Nanobody variants against a Chromadorea CARD domain-containing protein

Target, a CARD domain-containing protein from Chromadorea: MMSADSQTLPCSRPLADLRIEQAYHLDQLRSKLTGLDMRDLVPQLVARQVLRSQEMSEVYSKEKREDQVDKLIEILKTKNHWLGPLIDALIRSGQATLAKELLAISRTKNN

Starting nanobody: EVQLVESGGGLVQPGGSLRLSCAASGFTLEIVSMSWVRQAPGKGLEWVATIYIFMDLTDYVDSVKGRFTISRDNAKKSLYLQMNSLRAEDTAVYYCAAVVFDDSGPNEVSEYRGQGTLVTVSS

Predicted complex (target, then binder):
């Protein structure tokens, strides 16, 4: 009886709770994200359809790296499925250590 | 040593279903994620779906949401893609891929891809 996306998915947690927990992870990583070049990270999030092209332009429109990161975090907090794509983007940007930290934080919260 | 072997492709009518399998062997390092990617005739690779191994997290390209389901069997080290409501535009070679953390590799990861299995959706 599983129907289209118009019904609640049979997952273990409500979507709003997942967004709150995911937003907490982003806040924990903010300072480390400011050390990254958004031009290495953001296009990969667009390729995974997490960000739209206009949202990428909004991030790049900020002059300071910190403001670019803050804008990216603001946008990601409105998305349902950024965690996996961000892990992948960090890996492909040569930031495997940060990807491991994000993965570890996520696994701890689910325990 | 490391192998990913896809199977389950074939010819199917629009609206039909197929189940793809990917057998993983030879992995000694922690697998981070496994994915399906596809290549339609004359086109580049398109990411389809990913499952992250140690968390209950899956992700799909918008064009397959609600129709495709990625899953795996940890005991058998197998990855699956259940494809329902197939359309002509789903015609492609489907590849299984895996990412592992590998401290000795470039960027501390290694990526693997199988040989692919052809899915043809035609009237």
């Amino acid at each position: 009886m599983m129907s289209a996306d118009s019904q609640t998915l049979p997952c273990s947690r409500p979507l709003a709770d997942l967004r709150i927990e995911q937003a907490y992870h982003l806040d924990q990583l903010r300072s480390k994200l400011t050390g990254l070049d958004m031009r290495d990270l953001v296009p990969q999030l667009v390729a995974r359809q997490v960000l739209r092209s206009q949202e990428m332009s909004e991030v790049y429109s900020k002059e300071k790296r910190e403001d670019q990161v803050d804008k990216l975090i603001e946008i990601l907090k409105t998305k349902n499925h950024w965690l996996g794509p961000l892990i992948d983007a960090l890996i492909r940007s040569g930031q495997a250590t940060l990807a491991k930290e994000l993965l570890a934080i996520s696994r701890t919260k689910n325990n | 040593e490391v192998q990913l072997v896809e199977s389950g492709g074939g010819l199917v009518q629009p609206g039909g279903s197929l189940r793809l399998s990917c057998a993983a062997s030879g992995f000694t390092l922690e697998i981070v994620s496994m994915s399906w990617v596809r290549q339609a005739p004359g086109k580049g690779l398109e990411w389809v779906a990913t499952i992250y191994i140690f968390m209950d997290l899956t992700d799909y390209v918008d064009s397959v949401k609600g129709r495709f389901t990625i899953s795996r069997d940890n005991a058998k080290k197998s990855l699956y893609l259940q494809m329902n409501s197939l359309r002509a535009e789903d015609t492609a070679v489907y590849y299984c891929a895996a990412v592992v953390f590998d401290d000795s590799g470039p960027n501390e990861v290694s990526e693997y891809r199988g040989q692919g299995t052809l899915v043809t959706v035609s009237s």

The site was mostly helical, with hydrophobic target residues such as L83 and I91 among the charged R48, D88, R92, K100 and R107. All structures and outcomes here were computed, and none reflects a measured affinity. Numbering is sequential along each chain, with no antibody scheme, and mutations are always the binder's. Each design was built on, and compared with, the best so far, which I call the working design.

F54T/F101G changed two aromatics: F54 in CDR2 lay against target R107, and F101 in CDR3 against target I91, A96 and K100. The variant was predicted to be less able to bind. It could not be placed reliably, so lost aromatic packing was only a plausible explanation.

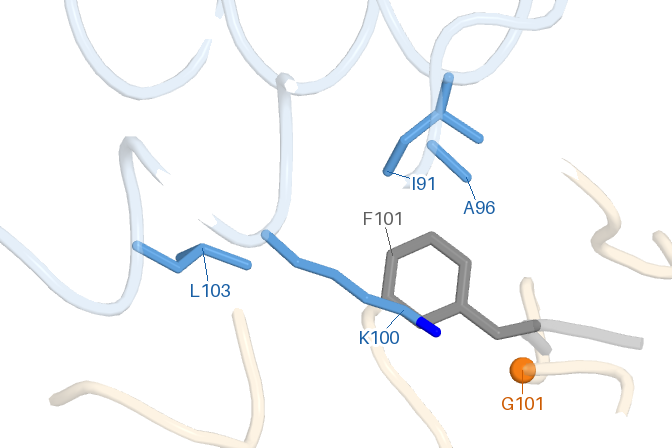
F101G near target I91, A96, K100 and L103, with the old side chain gray, the new one orange and target residues blue. In every panel, a dashed line is a polar contact in that particular model; the text goes by what most predictions agree on, which may be fewer bonds.

T50Y/E111D altered CDR2's T50, which grazed target R48 and D88, and CDR3's E111, which formed a salt bridge with target R92. When the pair was introduced, predicted binding declined. No dependable pose showed whether the added bulk or the shorter acid mattered.

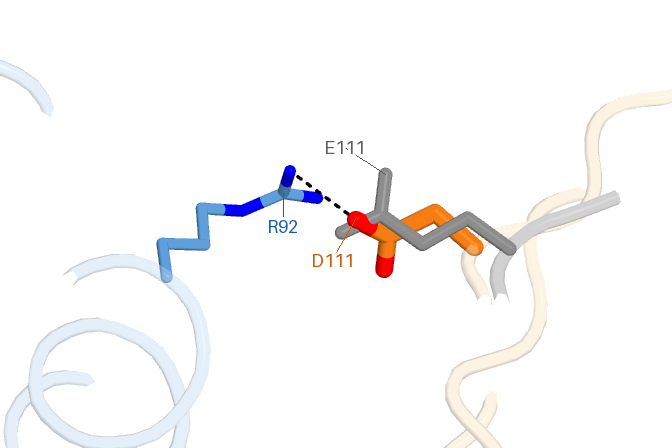
E111D beside target R92.

V99E put an acid where CDR3 contacted target I91. The takeaway was that computed binding deteriorated. The pose was uncertain, but burying a charge against isoleucine would probably be costly.

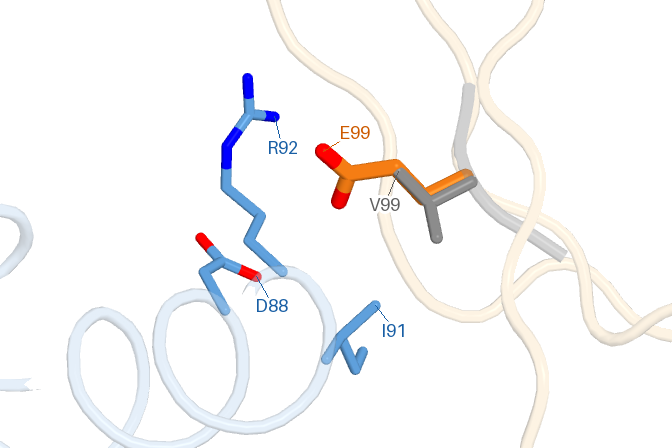
V99E laid onto the earlier pose, with target D88, I91 and R92.

F101R replaced the ring resting on target I91, A96 and K100. With it, the complex was expected to be far less stable. No convincing pose emerged, though a positive charge seems ill suited to a nonpolar patch beside a lysine.

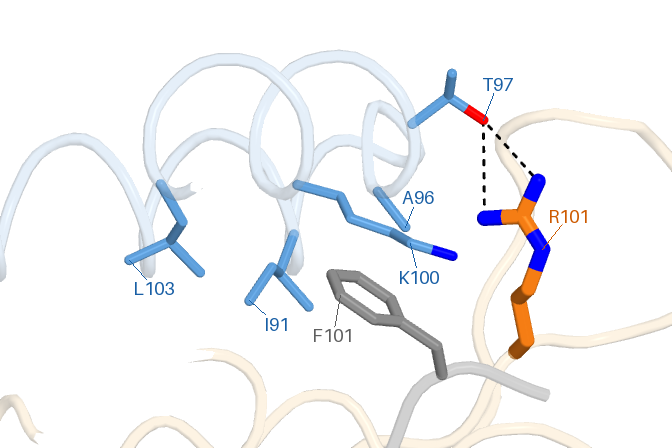
F101R among target I91, A96, T97, K100 and L103.

F54V/D59P changed the ring against target R107 and CDR2's D59, which paired with target R48. The predicted effect on binding was unfavorable. The binder's placement was unclear, but proline cannot form that salt bridge and may also have strained the backbone.

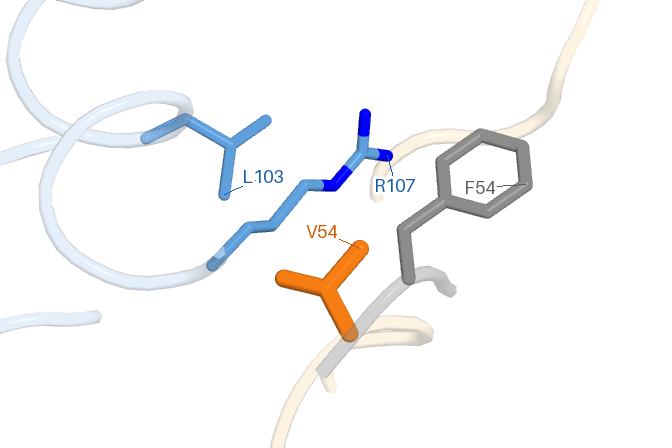
F54V near target L103 and R107.

M55I swapped a CDR2 methionine that touched target L83. With it in place, the target was predicted to be engaged better, and this became the working design. Isoleucine kept that contact and added target L103 and S106, suggesting that the branched side chain fitted better between these helices.

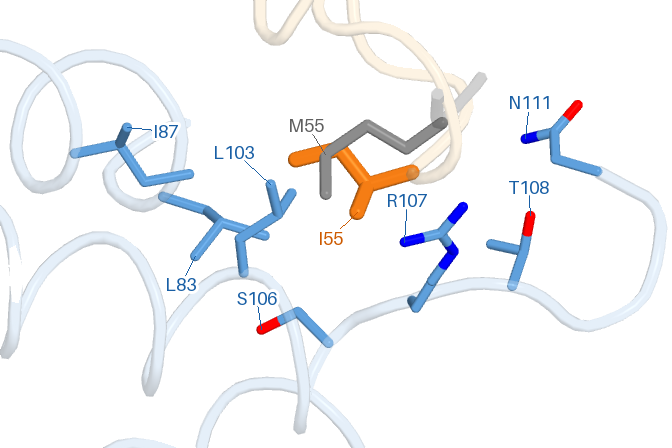
M55I with target L83, I87, L103, S106, R107, T108 and N111.

Y52K/F101W replaced CDR2's Y52, which hydrogen-bonded to target R48, D88 and the G84 backbone, and F101, now against target I91, A99, K100 and L103. The binder was predicted to be far less able to bind. With no trustworthy pose, I could not separate a disrupted hydrogen-bond network from an oversized ring.

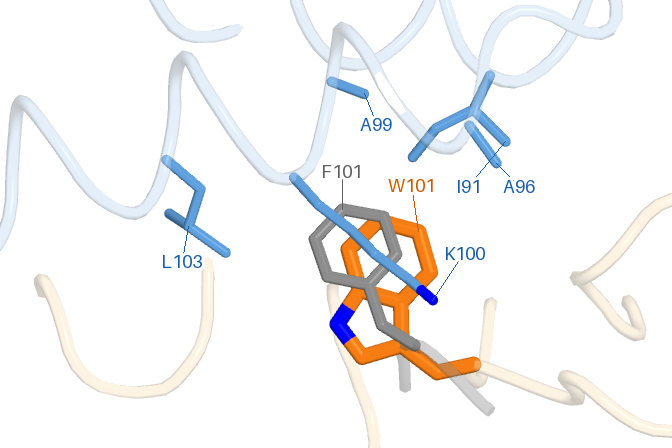
F101W among target I91, A96, A99, K100 and L103.

I53A/F54T changed CDR2's I53, which had no consistent target contact, and the ring on target R107. When both were introduced, modelled binding improved, and they were carried forward. A53 still made no lasting contact, while T54 both packed against and hydrogen-bonded to target R107. Binder V32 and N107 picked up target I91 and G94 respectively, although I55 lost target L83 and F101 lost target A99. A polar partner may have suited the arginine, but neither mutation was tested alone.

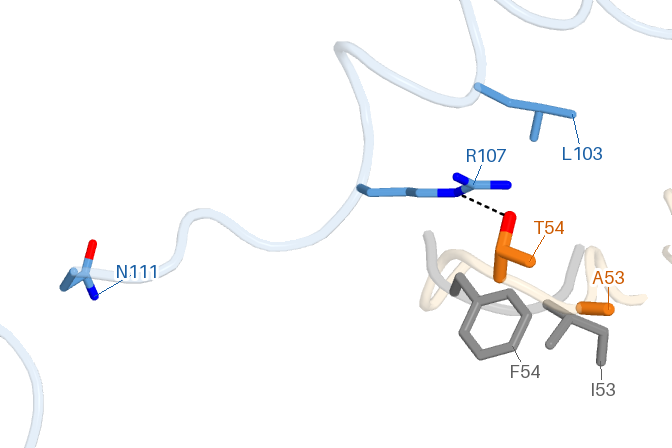
I53A/F54T near target L103, R107 and N111.

T54Q/E108G exchanged that threonine on target R107 and CDR3's E108, which only brushed target A96 and T97. The upshot was improved predicted binding, so both joined the working design. Q54 kept the hydrogen bond and packing, G108 skimmed target A96, and I55 regained target L83. Glutamine's reach or glycine's flexibility might have helped, but the contacts did not settle which.

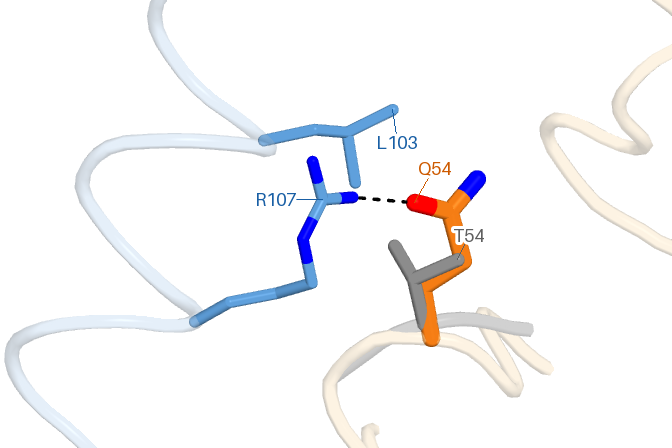
T54Q beside target L103 and R107.

F101Q/N107F changed two CDR3 residues: F101 covered target A96, A99, K100 and L103, and N107 rested on target G94. The resulting complex was expected to be far less stable. The binder took a different pose, with Q101 scarcely reaching target R92, while F107 met target P43 and Q44 and made a backbone hydrogen bond to target R92. Losing the ring at 101 may have unseated the loop.

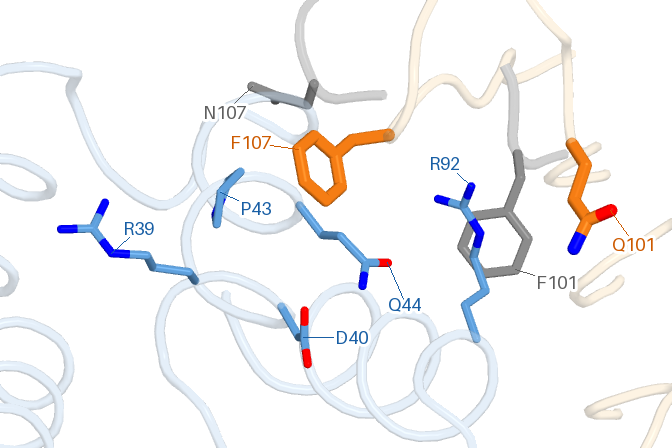
F101Q/N107F, the old binder laid onto the new pose, with target R39, D40, P43, Q44 and R92.

Q54I/L57S replaced the glutamine bonded to target R107 and CDR2's L57, which lay on target L83. The computed verdict on binding was strongly unfavorable. I54 packed against target L103 and R107 without a hydrogen bond, and S57 had no stable contact. Y52 lost its bond to target D88, and I55 lost target S106 and R107. These CDR2 losses apparently outweighed a salt bridge gained between binder D103 and target K100.

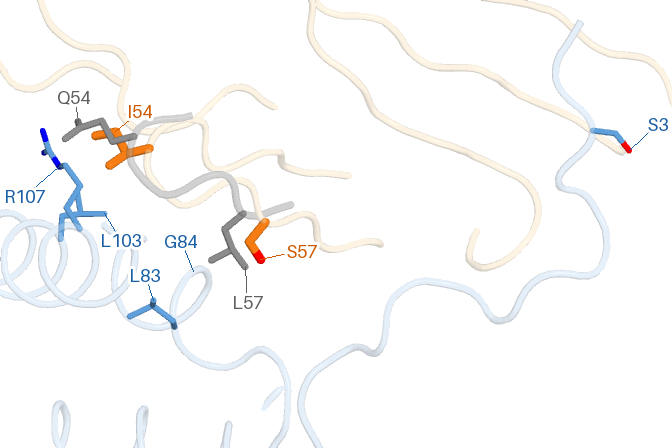
Q54I/L57S with target S3, L83, G84, L103 and R107.

F101L put a smaller hydrophobe in place of the ring spanning target A96, A99, K100 and L103. With it, the modelled binder engaged the target far worse than the working design did. Leucine reached only target K100, so hydrophobicity alone seemed insufficient without phenylalanine's size and flat shape.

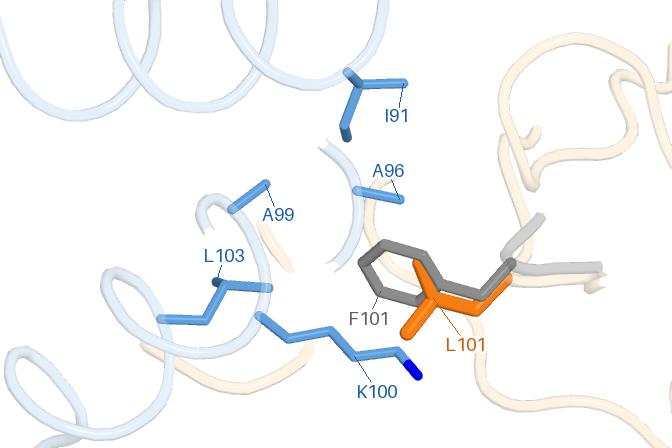
F101L among target I91, A96, A99, K100 and L103.

L57N turned the leucine on target L83 into a polar residue of similar size. This was predicted to leave the binder much less able to bind. N57 touched target G84 and hydrogen-bonded to its backbone, and other contacts appeared elsewhere, but I55 lost target L103 and R107. The gains probably could not replace CDR2's nonpolar packing.

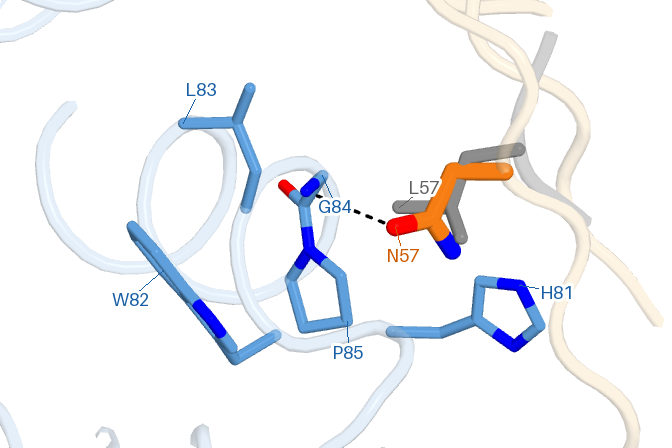
L57N, the old binder laid onto the new pose, with target H81, W82, L83, G84 and P85.

D59A/F101Y changed the acid paired with target R48 and the ring over target A96, A99, K100 and L103. When they were introduced, predicted binding declined sharply. A59 hardly reached target R48, and Y101 held only target K100. Binder E30 also lost its salt bridge to target R107. Both the missing charge and the added hydroxyl could have contributed.

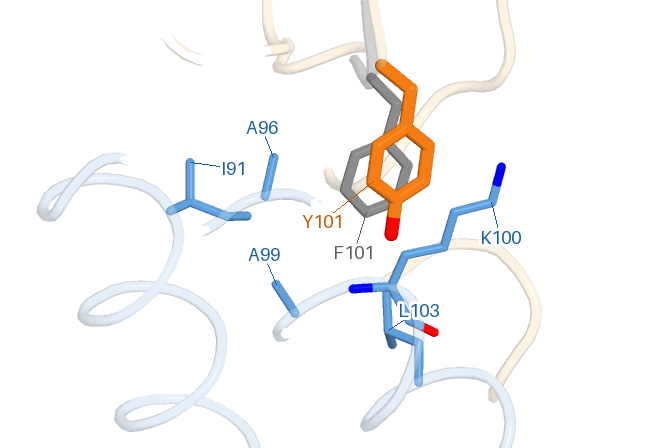
F101Y among target I91, A96, A99, K100 and L103.

V109F enlarged a CDR3 valine that sat against target I91. The takeaway was that modelled binding deteriorated. F109 kept that contact and added target A96 and A99, while D103 gained a salt bridge to target K100, so the contacts did not explain the result.

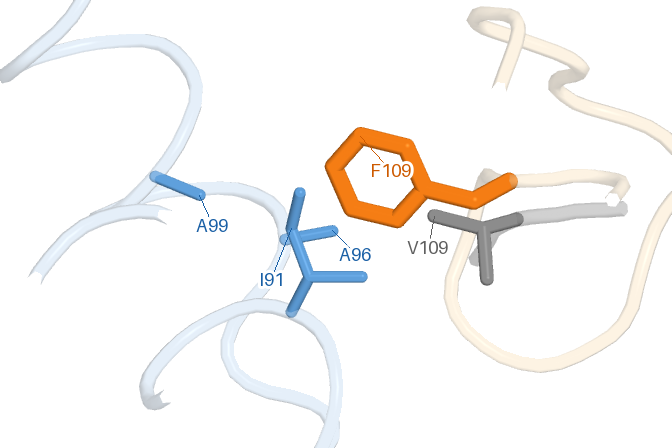
V109F beside target I91, A96 and A99.

F101Y/N107D altered the ring on target A96, A99, K100 and L103 and the asparagine on target G94. With both, the complex was expected to be much less stable. Neither new residue kept a consistent contact, and the pose shifted, breaking the polar links from E30 and Q54 to target R107 and from D62 to target Q49. Both designs carrying Y101 lost packing there, hinting that the hydroxyl fitted poorly, though neither isolated it.

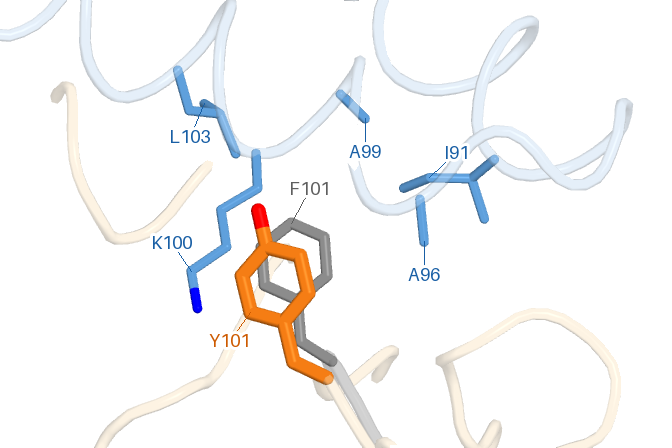
F101Y with target I91, A96, A99, K100 and L103.

I55A shortened the side chain touching target L83, L103, S106 and R107. The predicted effect on binding was unfavorable. Alanine maintained none of those contacts, and Q54 lost its hydrogen bond to target R107, suggesting that isoleucine both filled space and steadied its neighbor.

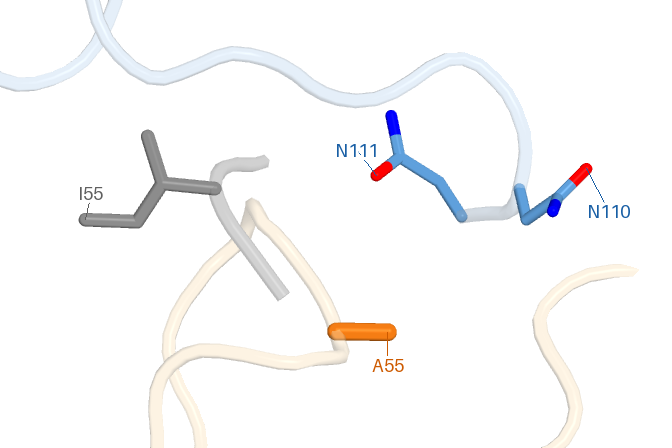
I55A, the old binder laid onto the new pose, with target N110 and N111.

Q54E/N107D turned two amides into acids, one bonded to target R107 and the other against target G94. With these in place, the target was predicted to be engaged worse. E54 only grazed target R107 and N110, as D107 did target G94 and A96. No salt bridge formed at 54, so the acids may have cost more to desolvate than they returned.

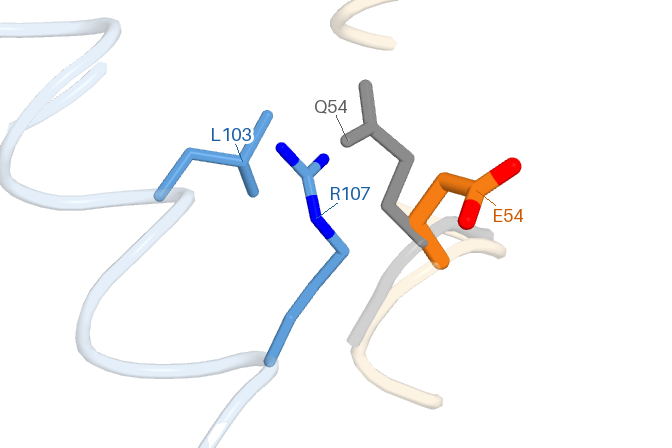
Q54E near target L103 and R107.

The best design overall carried I53A/F54Q/M55I/E108G. It was predicted to bind far better than the start, with moderate confidence in its modelled interface.

Final sequence: EVQLVESGGGLVQPGGSLRLSCAASGFTLEIVSMSWVRQAPGKGLEWVATIYAQIDLTDYVDSVKGRFTISRDNAKKSLYLQMNSLRAEDTAVYYCAAVVFDDSGPNGVSEYRGQGTLVTVSS

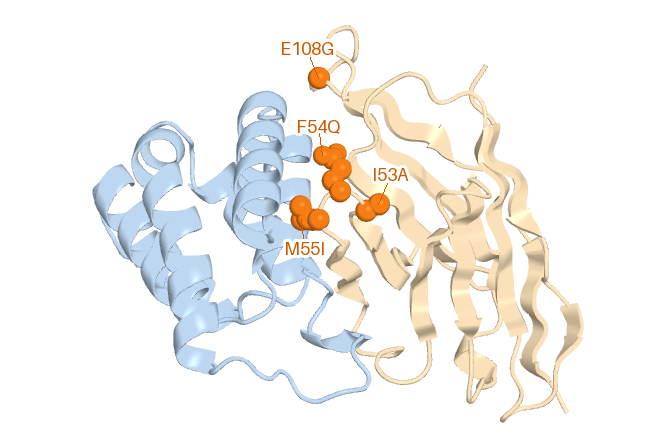
The whole final complex, with the target pale blue, the binder pale orange and side chains that differ from the start as orange spheres.

For this target, the predictions favored phenylalanine at binder position 101, over target A96, A99, K100 and L103. Every design replacing it fared worse, even with leucine or another aromatic. They also favored branched hydrophobes in CDR2, with I55 spanning target L83 and L103 and L57 on target L83. Binder V32 and V109 covered target I91, and N107 rested on target G94.

Around that packing, the preferred design had Y52 hydrogen-bonding to target R48, G84 and D88, and acids at 59 and 30 pairing with target R48 and R107 respectively. Framework W47 and D62 met target R48 and Q49. Position 54 appeared to suit a neutral hydrogen-bonding residue, although it was never changed alone. The predictions argued against glutamate at 99, alanine at 55, polar residues at 57, phenylalanine at 109, and acids at 54 and 107 together.